Engineer: The target is a DUF1330 domain-containing protein from Alphaproteobacteria.

Target sequence: MSTSPERQGAVAERIEKLIAAYGEGEGRPSRAQWQALAALPEEAPVTLLNFFKFRAEARYGTGSGEAPCTGAEAFSRYAAVSAPALERAGGHFKLLAPFGGSFIGADEDWDFVAAGSYPGRNAVLALFEDEDYRRCYVHRVAACERQKVFFCPA

Starting minibinder: SEALRALDRVMRGLQRIARETVENYPEDDPIANRLLTAVYVGMMAVFAAKDTVSRLERRARAGR

Here is the predicted structure of the unmutated complex.
């Protein structure tokens, strides 16, 4: 079912608020990446495939007030809050596992893999709009040396 | 080291629980989702513990 012009305008407004709240880059979606997600048919299920490389030491901004910790410890703070938020948005984990290695292609260096399914792109927007999720996202950014998130219709 | 090997065993147990939970319960089962959350946090604790053990072992070798 095609998304109406009125719903496309409403999604664009939600995306502008998310960009204002989160910023872009450094572990946050760019404007173009938000727009690519929004281009999915509204009712199409979507799976997000997340690959994380943790820092040895978490990197919070100066003046954050966070005590020093490892990247994995910071990520644990994010995981404890974000997993319930994902469920509230209608998401479900499909995979939680240590990275095992590259089977085909160039070698890649990751620590952890998480896959979450969502009933549609609006559920992903709802996840990022969740106030607890928004507040805890700083821990994910502080935790990760690198991350990549891919989305797949299905 | 024996500590790192023990932590690897804990991680494998957590992976098994996560896999079996996803396979055996409906996606929207709230009790299964609470278990997945706990396992997820547990996996992060194992990563943190392994990093800390590695630091302690490096310090011990440097101090000899």
């Amino acid at each position: 079912m095609s998304t109406s012009p009125e719903r496309q305008g409403a999604v664009a407004e939600r995306i502008e608020k998310l960009i204002a709240a989160y910023g872009e880059g450094e572990g946050r979606p760019s404007r173009a990446q938000w727009q690519a997600l929004a281009a999915l048919p509204e009712e199409a299920p979507v799976t997000l495939l997340n690959f994380f490389k943790f820092r040895a030491e978490a990197r919070y901004g100066t003046g954050s007030g966070e005590a020093p910790c490892t990247g994995a410890e910071a990520f644990s703070r994010y995981a404890a809050v974000s997993a319930p938020a994902l469920e509230r948005a209608g998401g479900h984990f499909k995979l939680l596992a240590p990275f095992g290695g590259s089977f085909i292609g160039a070698d890649e260096d990751w620590d952890f893999v998480a896959a979450g399914s969502y009933p549609g792109r609006n559920a992903v927007l709802a996840l990022f709009e969740d106030e607890d999720y928004r507040r805890c996202y700083v821990h994910r950014v502080a935790a990760c040396e690198r991350q990549k998130v891919f989305f797949c219709p299905a | 080291s024996e500590a790192l090997r023990a932590l690897d065993r804990v991680m494998r147990g957590l992976q098994r629980i996560a896999r079996e939970t996803v396979e055996n319960y409906p996606e929207d089962d709230p009790i299964a989702n609470r278990l997945l959350t706990a396992v997820y946090v547990g996996m992060m604790a194992v990563f943190a513990a392994k990093d800390t053990v590695s630091r302690l072992e490096r310090r011990a070798r440097a101090g000899r």

Analyst: Every structure and binding outcome here is computed rather than measured.

Engineer: Suppose someone swaps Q15K, E27K and V41L into the binder. Is that an upgrade?

Analyst: No, a large predicted downgrade. In the starting design, Gln15 rests on the target's Pro98, Val41 on its Ala79 and Ala80, and the loop residue Glu27 forms a salt bridge with its Lys94. Lys27 would face a like charge, but the mutant has no reliable pose to confirm that explanation.

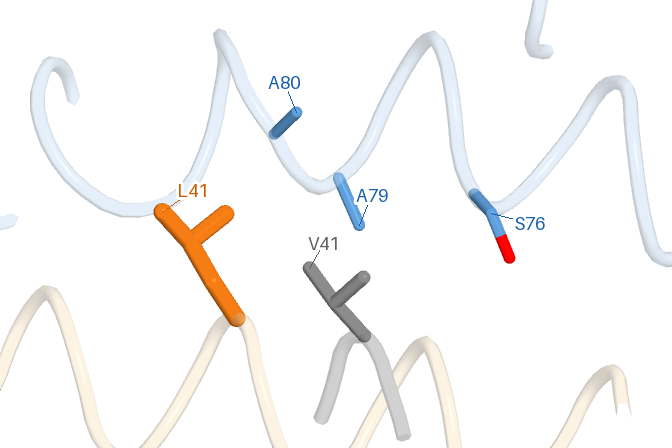
V41L near the target's Ser76, Ala79 and Ala80, with the old side chain gray, the new one orange and target residues blue. Dashes in these pictures mark polar contacts in a single prediction; the text follows the consensus of the predictions, so the two can differ.

Engineer: Do L36Y and M43Y cost us anything?

Analyst: Yes, much of the predicted binding is lost. Both sit on the binder's second helix, where Leu36 grazes the target's Phe93 and Leu96, and Met43 lies against its Leu96 and Phe112. Rigid rings may not fit there, though the model cannot place this mutant with confidence.

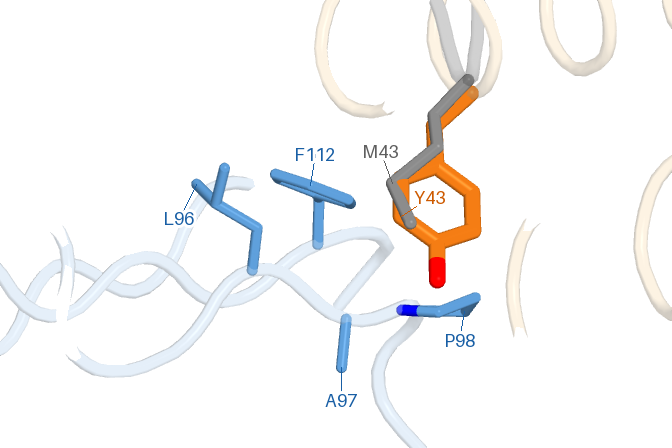
M43Y beside the target's Leu96, Pro98 and Phe112.

Engineer: Is the mutant with N33Q and L36Q predicted to bind more strongly?

Analyst: No, more weakly. Gln33 keeps Asn33's contact with the target's Glu87 and also reaches His92, while Gln36 grazes Phe93 and Leu96 as the leucine does. The contacts don't explain the loss, though a polar amide may suit those greasy neighbours poorly.

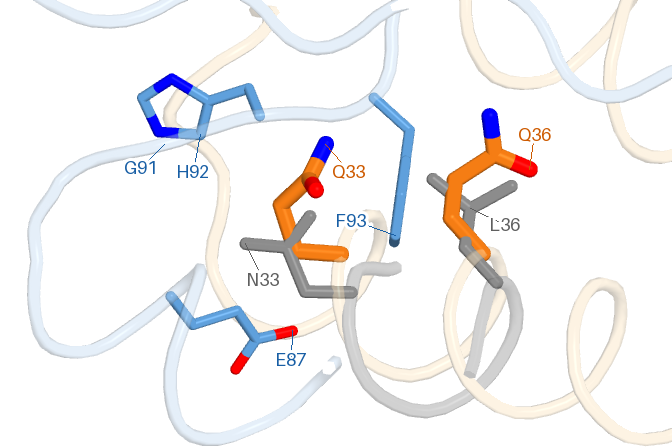
N33Q and L36Q near the target's Glu87, His92 and Phe93.

Engineer: With E27D and F47K, does the binder hold more tightly than the incumbent?

Analyst: No, just as tightly in the prediction, so the starting design stays. Asp27 preserves the links to the target's His92 and Lys94. Phe47 touches the target's Phe54, Pro98, Asp111 and Phe112. Lys47 gives up Pro98 and Phe112 but adds Ala72 and a salt bridge with Asp111, which may compensate.

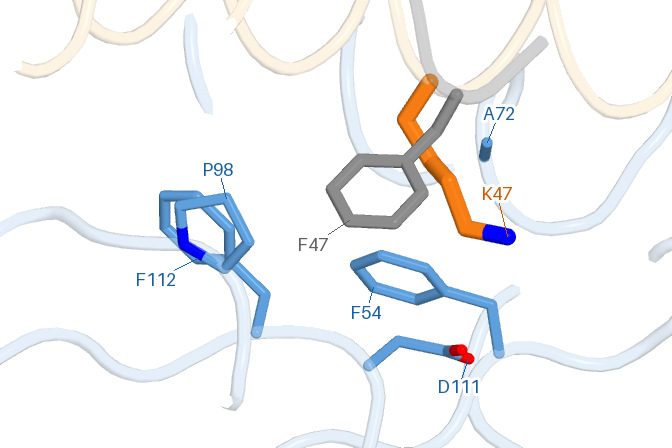
F47K among the target's Phe54, Ala72, Pro98, Asp111 and Phe112.

Engineer: Would pairing E27D with A48R be an upgrade?

Analyst: No, the prediction is more of a wash. Asp27 still pairs with the target's Lys94 but loses the backbone hydrogen bond to His92. Ala48 sits against the target's Ala72 and Glu73, whereas Arg48 leaves Ala72 and forms a salt bridge with Glu73. The gains and losses seem to cancel.

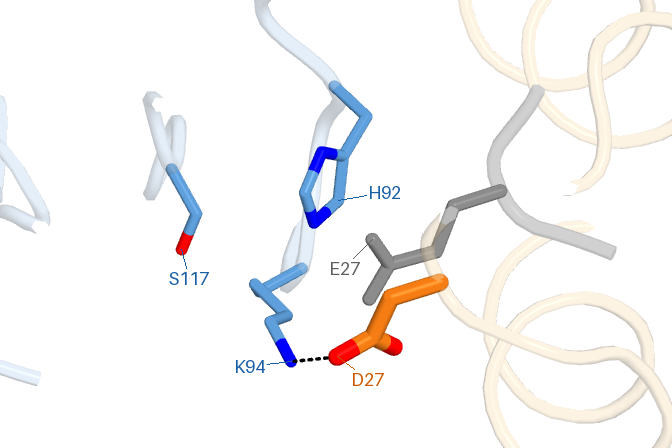
E27D beside the target's His92, Lys94 and Ser117.

Engineer: Is there a cost to Q15D, E27K and D28A?

Analyst: Yes, predicted binding drops. Asp15, on the first helix, only brushes the target's Pro98, and Ala28 loses Asp28's faint touch on His92. Lys27 still meets His92, but the hydrogen bond and the Lys94 salt bridge are gone. Since aspartate is tolerated at 27, the negative charge probably matters, though no mutant isolates it.

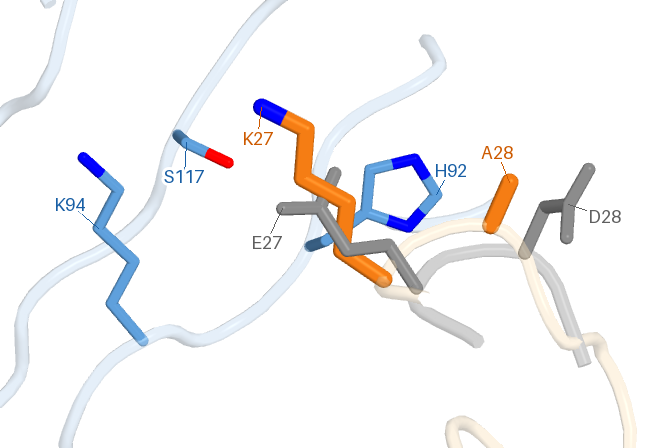
E27K and D28A near the target's His92, Lys94 and Ser117.

Engineer: Do T37M, Y40M and M43W strengthen predicted binding?

Analyst: No, it appears far weaker, with no dependable pose. The incumbent's Thr37 touches the target's Ala83, and Tyr40 nestles among Phe75, Ala79, Ala83, Phe93, Leu96 and Phe112. Removing that ring while enlarging its neighbours at 37 and 43 plausibly spoils the hydrophobic fit.

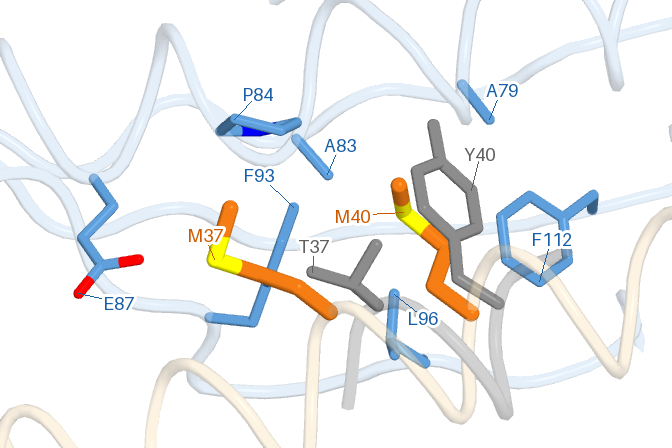
Y40M and T37M near the target's Ala83, Glu87, Phe93, Leu96 and Phe112.

Engineer: Do D28T, M44F and R55M give a tighter binder than the incumbent?

Analyst: No, a looser one in the model. Thr28 makes no lasting contact. Phe44 keeps Met44's contacts with the target's Phe54, Phe75, Ser76 and Phe112 and adds Ala79, but the binder's Tyr40 loses Phe75. Met55 also forfeits Arg55's salt bridge to the target's Glu57 and hydrogen bond to the Ala56 backbone. Either loss could contribute.

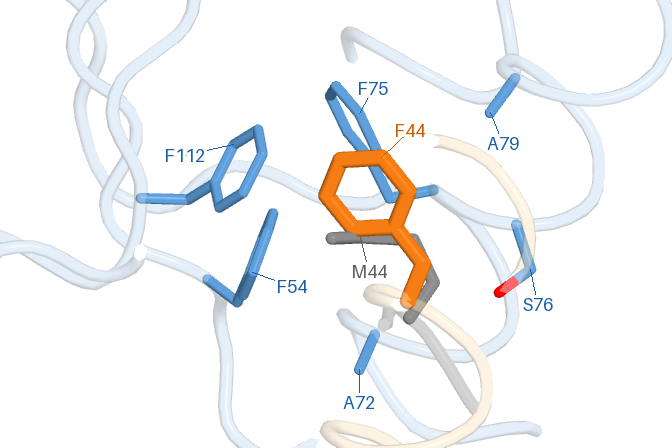
M44F among the target's Phe54, Phe75, Ser76, Ala79 and Phe112.

Engineer: Suppose we take F47Y, A48Y and R55V. Would binding improve?

Analyst: No, it is a steep predicted downgrade. Valine cannot replace Arg55's polar links, and a tyrosine may crowd the target's Ala72 and Glu73, where Ala48 fits. Tyr47 also adds a hydroxyl to the ring that meets the target's Phe54. Without a trustworthy pose, these remain guesses.

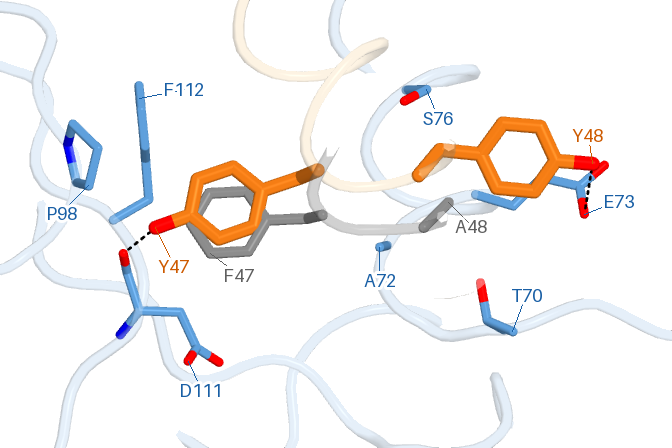
F47Y and A48Y near the target's Ala72, Glu73, Asp111 and Phe112.

Engineer: Do we give anything up with P30L and F47W?

Analyst: Yes, binding is predicted to fall. Leu30 loses Pro30's slight touch on the target's Glu87. Trp47 keeps the same partners as Phe47, but the binder's Met44 shifts from the target's Phe54 toward Ala79. Extra bulk at 47 brings no new partner, though the contacts leave the loss largely unexplained.

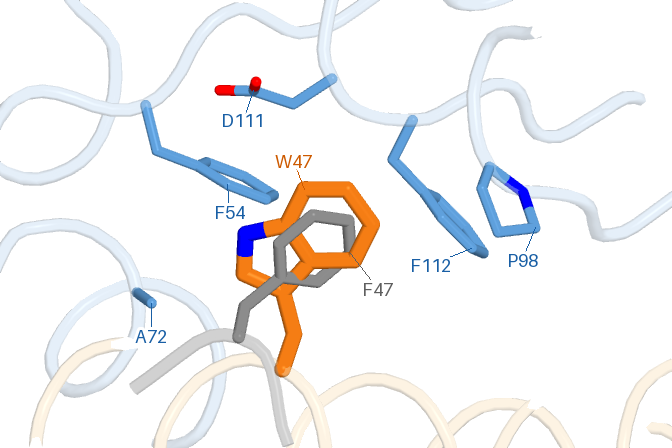
F47W beside the target's Phe54, Pro98, Asp111 and Phe112.

Engineer: Is a mutant carrying M11T, V41A and R55K expected to bind more strongly?

Analyst: No, it appears to bind more weakly. Thr11 touches the target's Pro98 as Met11 does, but Ala41 no longer holds Ala79 and Ala80. Lys55 barely reaches the target's Glu57 and makes neither of arginine's polar links, which suggests that positive charge alone is not enough there.

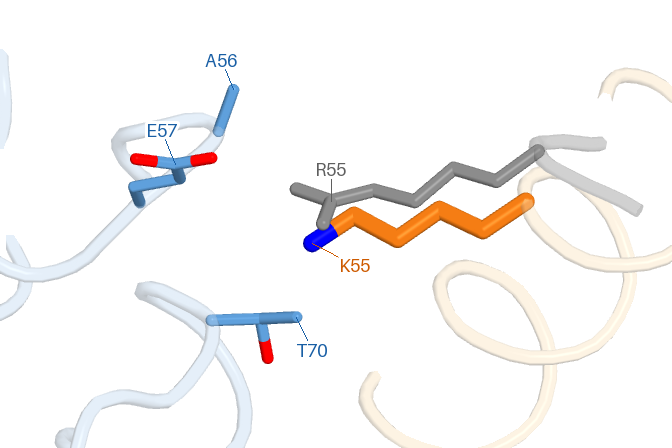
R55K near the target's Ala56, Glu57 and Thr70.

Engineer: Do T37S and T52V make it bind more tightly than the incumbent?

Analyst: Yes, more tightly by prediction, and this mutant becomes the incumbent. Ser37 trades threonine's contact with the target's Ala83 for a hydrogen bond to Glu87. Val52 rests against the target's Glu73, where Thr52 has no steady partner. The binder's Met44 again moves from Phe54 to Ala79, so that shift need not be harmful. Either mutation could supply the gain.

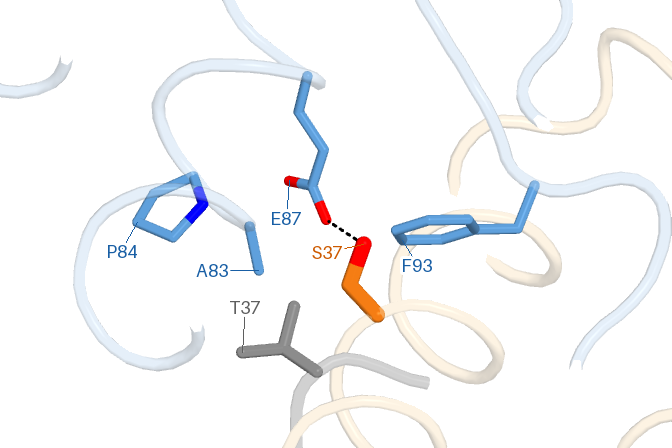
T37S near the target's Ala83, Glu87 and Phe93.

Engineer: Would adding Q15V and Y40F be an upgrade?

Analyst: Yes, a predicted upgrade, and both carry forward. Val15 meets the target's Pro98 with a nonpolar side chain in place of an amide. Phe40 keeps the tyrosine's hydrophobic partners and drops the hydrogen bond it makes to the target's Ser82 in the previous incumbent. That hydroxyl seems dispensable in such greasy surroundings, though the credit cannot be divided.

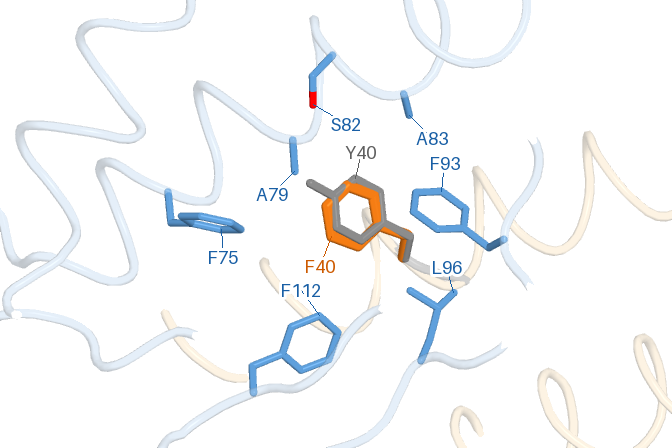
Y40F among the target's Phe75, Ala79, Ser82, Phe93, Leu96 and Phe112.

Engineer: Do A48I and R55H cost us any binding?

Analyst: Yes, the model has it weakening. Ile48 touches the same target residues as alanine, Ala72 and Glu73. His55 loses Arg55's hold on the target's Ala56, Glu57 and Thr70, and the binder's Ser37 loses its bond to Glu87. Every mutant that replaces Arg55 fares worse, although each carries other mutations too.

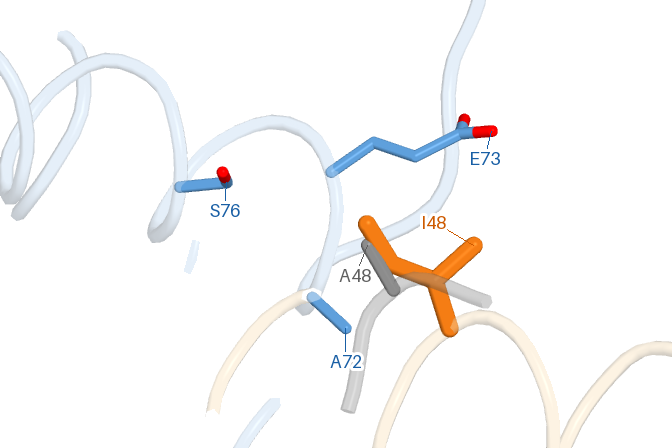
A48I beside the target's Ala72, Glu73 and Ser76.

Engineer: Are F47N and A48R predicted to strengthen binding?

Analyst: No, it appears far weaker, and the pose is uncertain. Arg48 is tolerated in the earlier mutant with E27D, so suspicion falls on Asn47. A short polar side chain may be unable to cover the target's Phe54 as phenylalanine does, or to pair with Asp111 as lysine does.

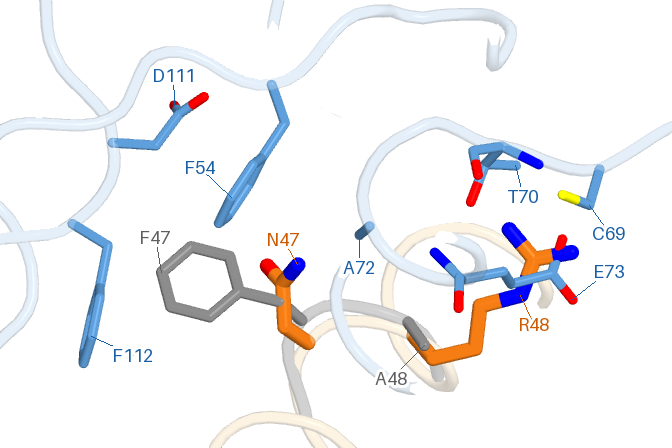
F47N and A48R, laid onto the earlier design's pose, near the target's Phe54, Glu73, Asp111 and Phe112.

Engineer: With R34H, S37R and F40R, is the grip tighter than the incumbent's?

Analyst: No, far looser in the prediction, with no convincing placement. Arg34 only skims the target's Glu87, but Ser37 hydrogen-bonds to it, and Phe40 fills the hydrophobic patch around Phe93 and Leu96. Burying an arginine in that patch is probably costly.

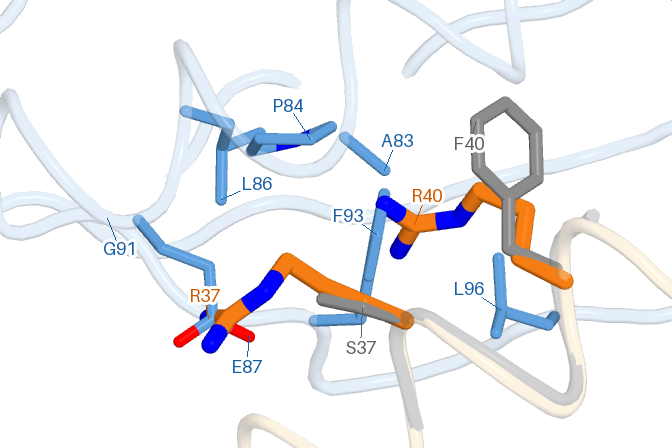
F40R and S37R, laid onto the earlier design's pose, near the target's Ala83, Glu87, Phe93 and Leu96.

Engineer: Suppose someone swaps in A38L, F47M and D51A. Is that an upgrade?

Analyst: Yes, a predicted upgrade, and all three are kept. Position 38 has no steady target contact before or after. Met47 retains the target's Phe54 and Asp111 but releases Pro98 and Phe112, and Ala51 touches Thr70 without Asp51's hydrogen bond. The binder's Arg34 gains a salt bridge with Glu87, while Val15 leaves Pro98. The contacts don't clearly explain the gain, though leucine and alanine may help stabilize the helix.

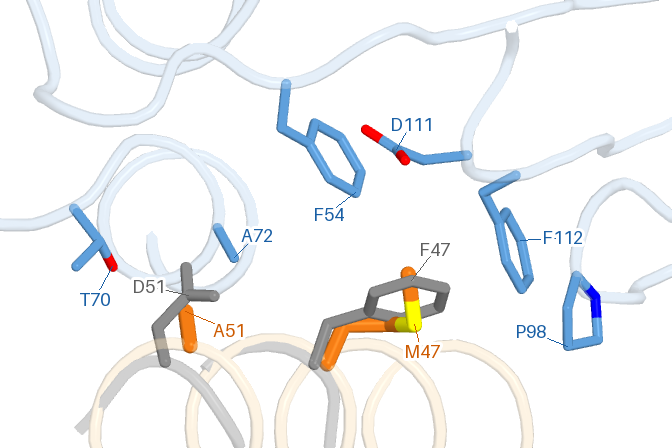
F47M and D51A near the target's Phe54, Thr70, Asp111 and Phe112.

Engineer: Which design comes out best overall?

Analyst: That one, with Q15V, T37S, A38L, Y40F, F47M, D51A and T52V. It is predicted to bind far better than the start, and its modelled interface is confident.

Final sequence: SEALRALDRVMRGLVRIARETVENYPEDDPIANRLLSLVFVGMMAVMAAKAVVSRLERRARAGR

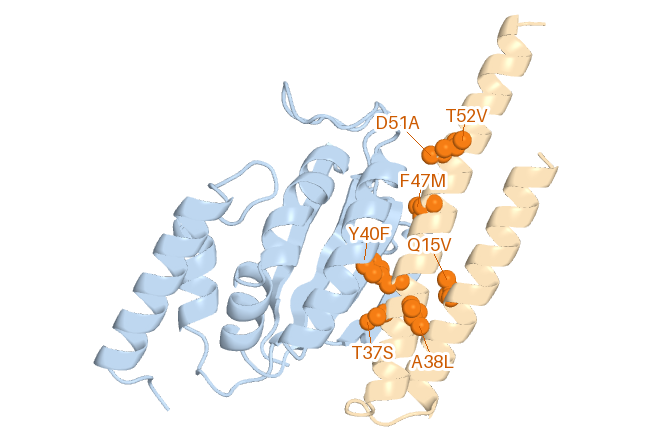
The final complex, with the target pale blue, the binder pale orange and side chains that differ from the start as orange spheres.

Engineer: What does this target want from a binder?

Analyst: The predictions favor a helix that lays Phe40, Met43 and Met44 across the hydrophobic patch formed by the target's Phe75, Ala79, Phe93, Leu96 and Phe112. Position 47 appears to need a side chain that reaches the target's Phe54 and Asp111, with methionine in the best design. Beyond it, the compact Ala48, Ala51 and Val52 suit the target's Thr70, Ala72 and Glu73.

Around that core, they favor an acid at 27 near the target's His92 and Lys94, Arg34 and Ser37 facing its Glu87, and Arg55 paired with its Glu57. They argue against lysine at 27, losing the ring at 40, aromatics at 43 or 44, asparagine or larger rings at 47, and replacing Arg55. These cautions are inferences, since each comes from mutations made in combination.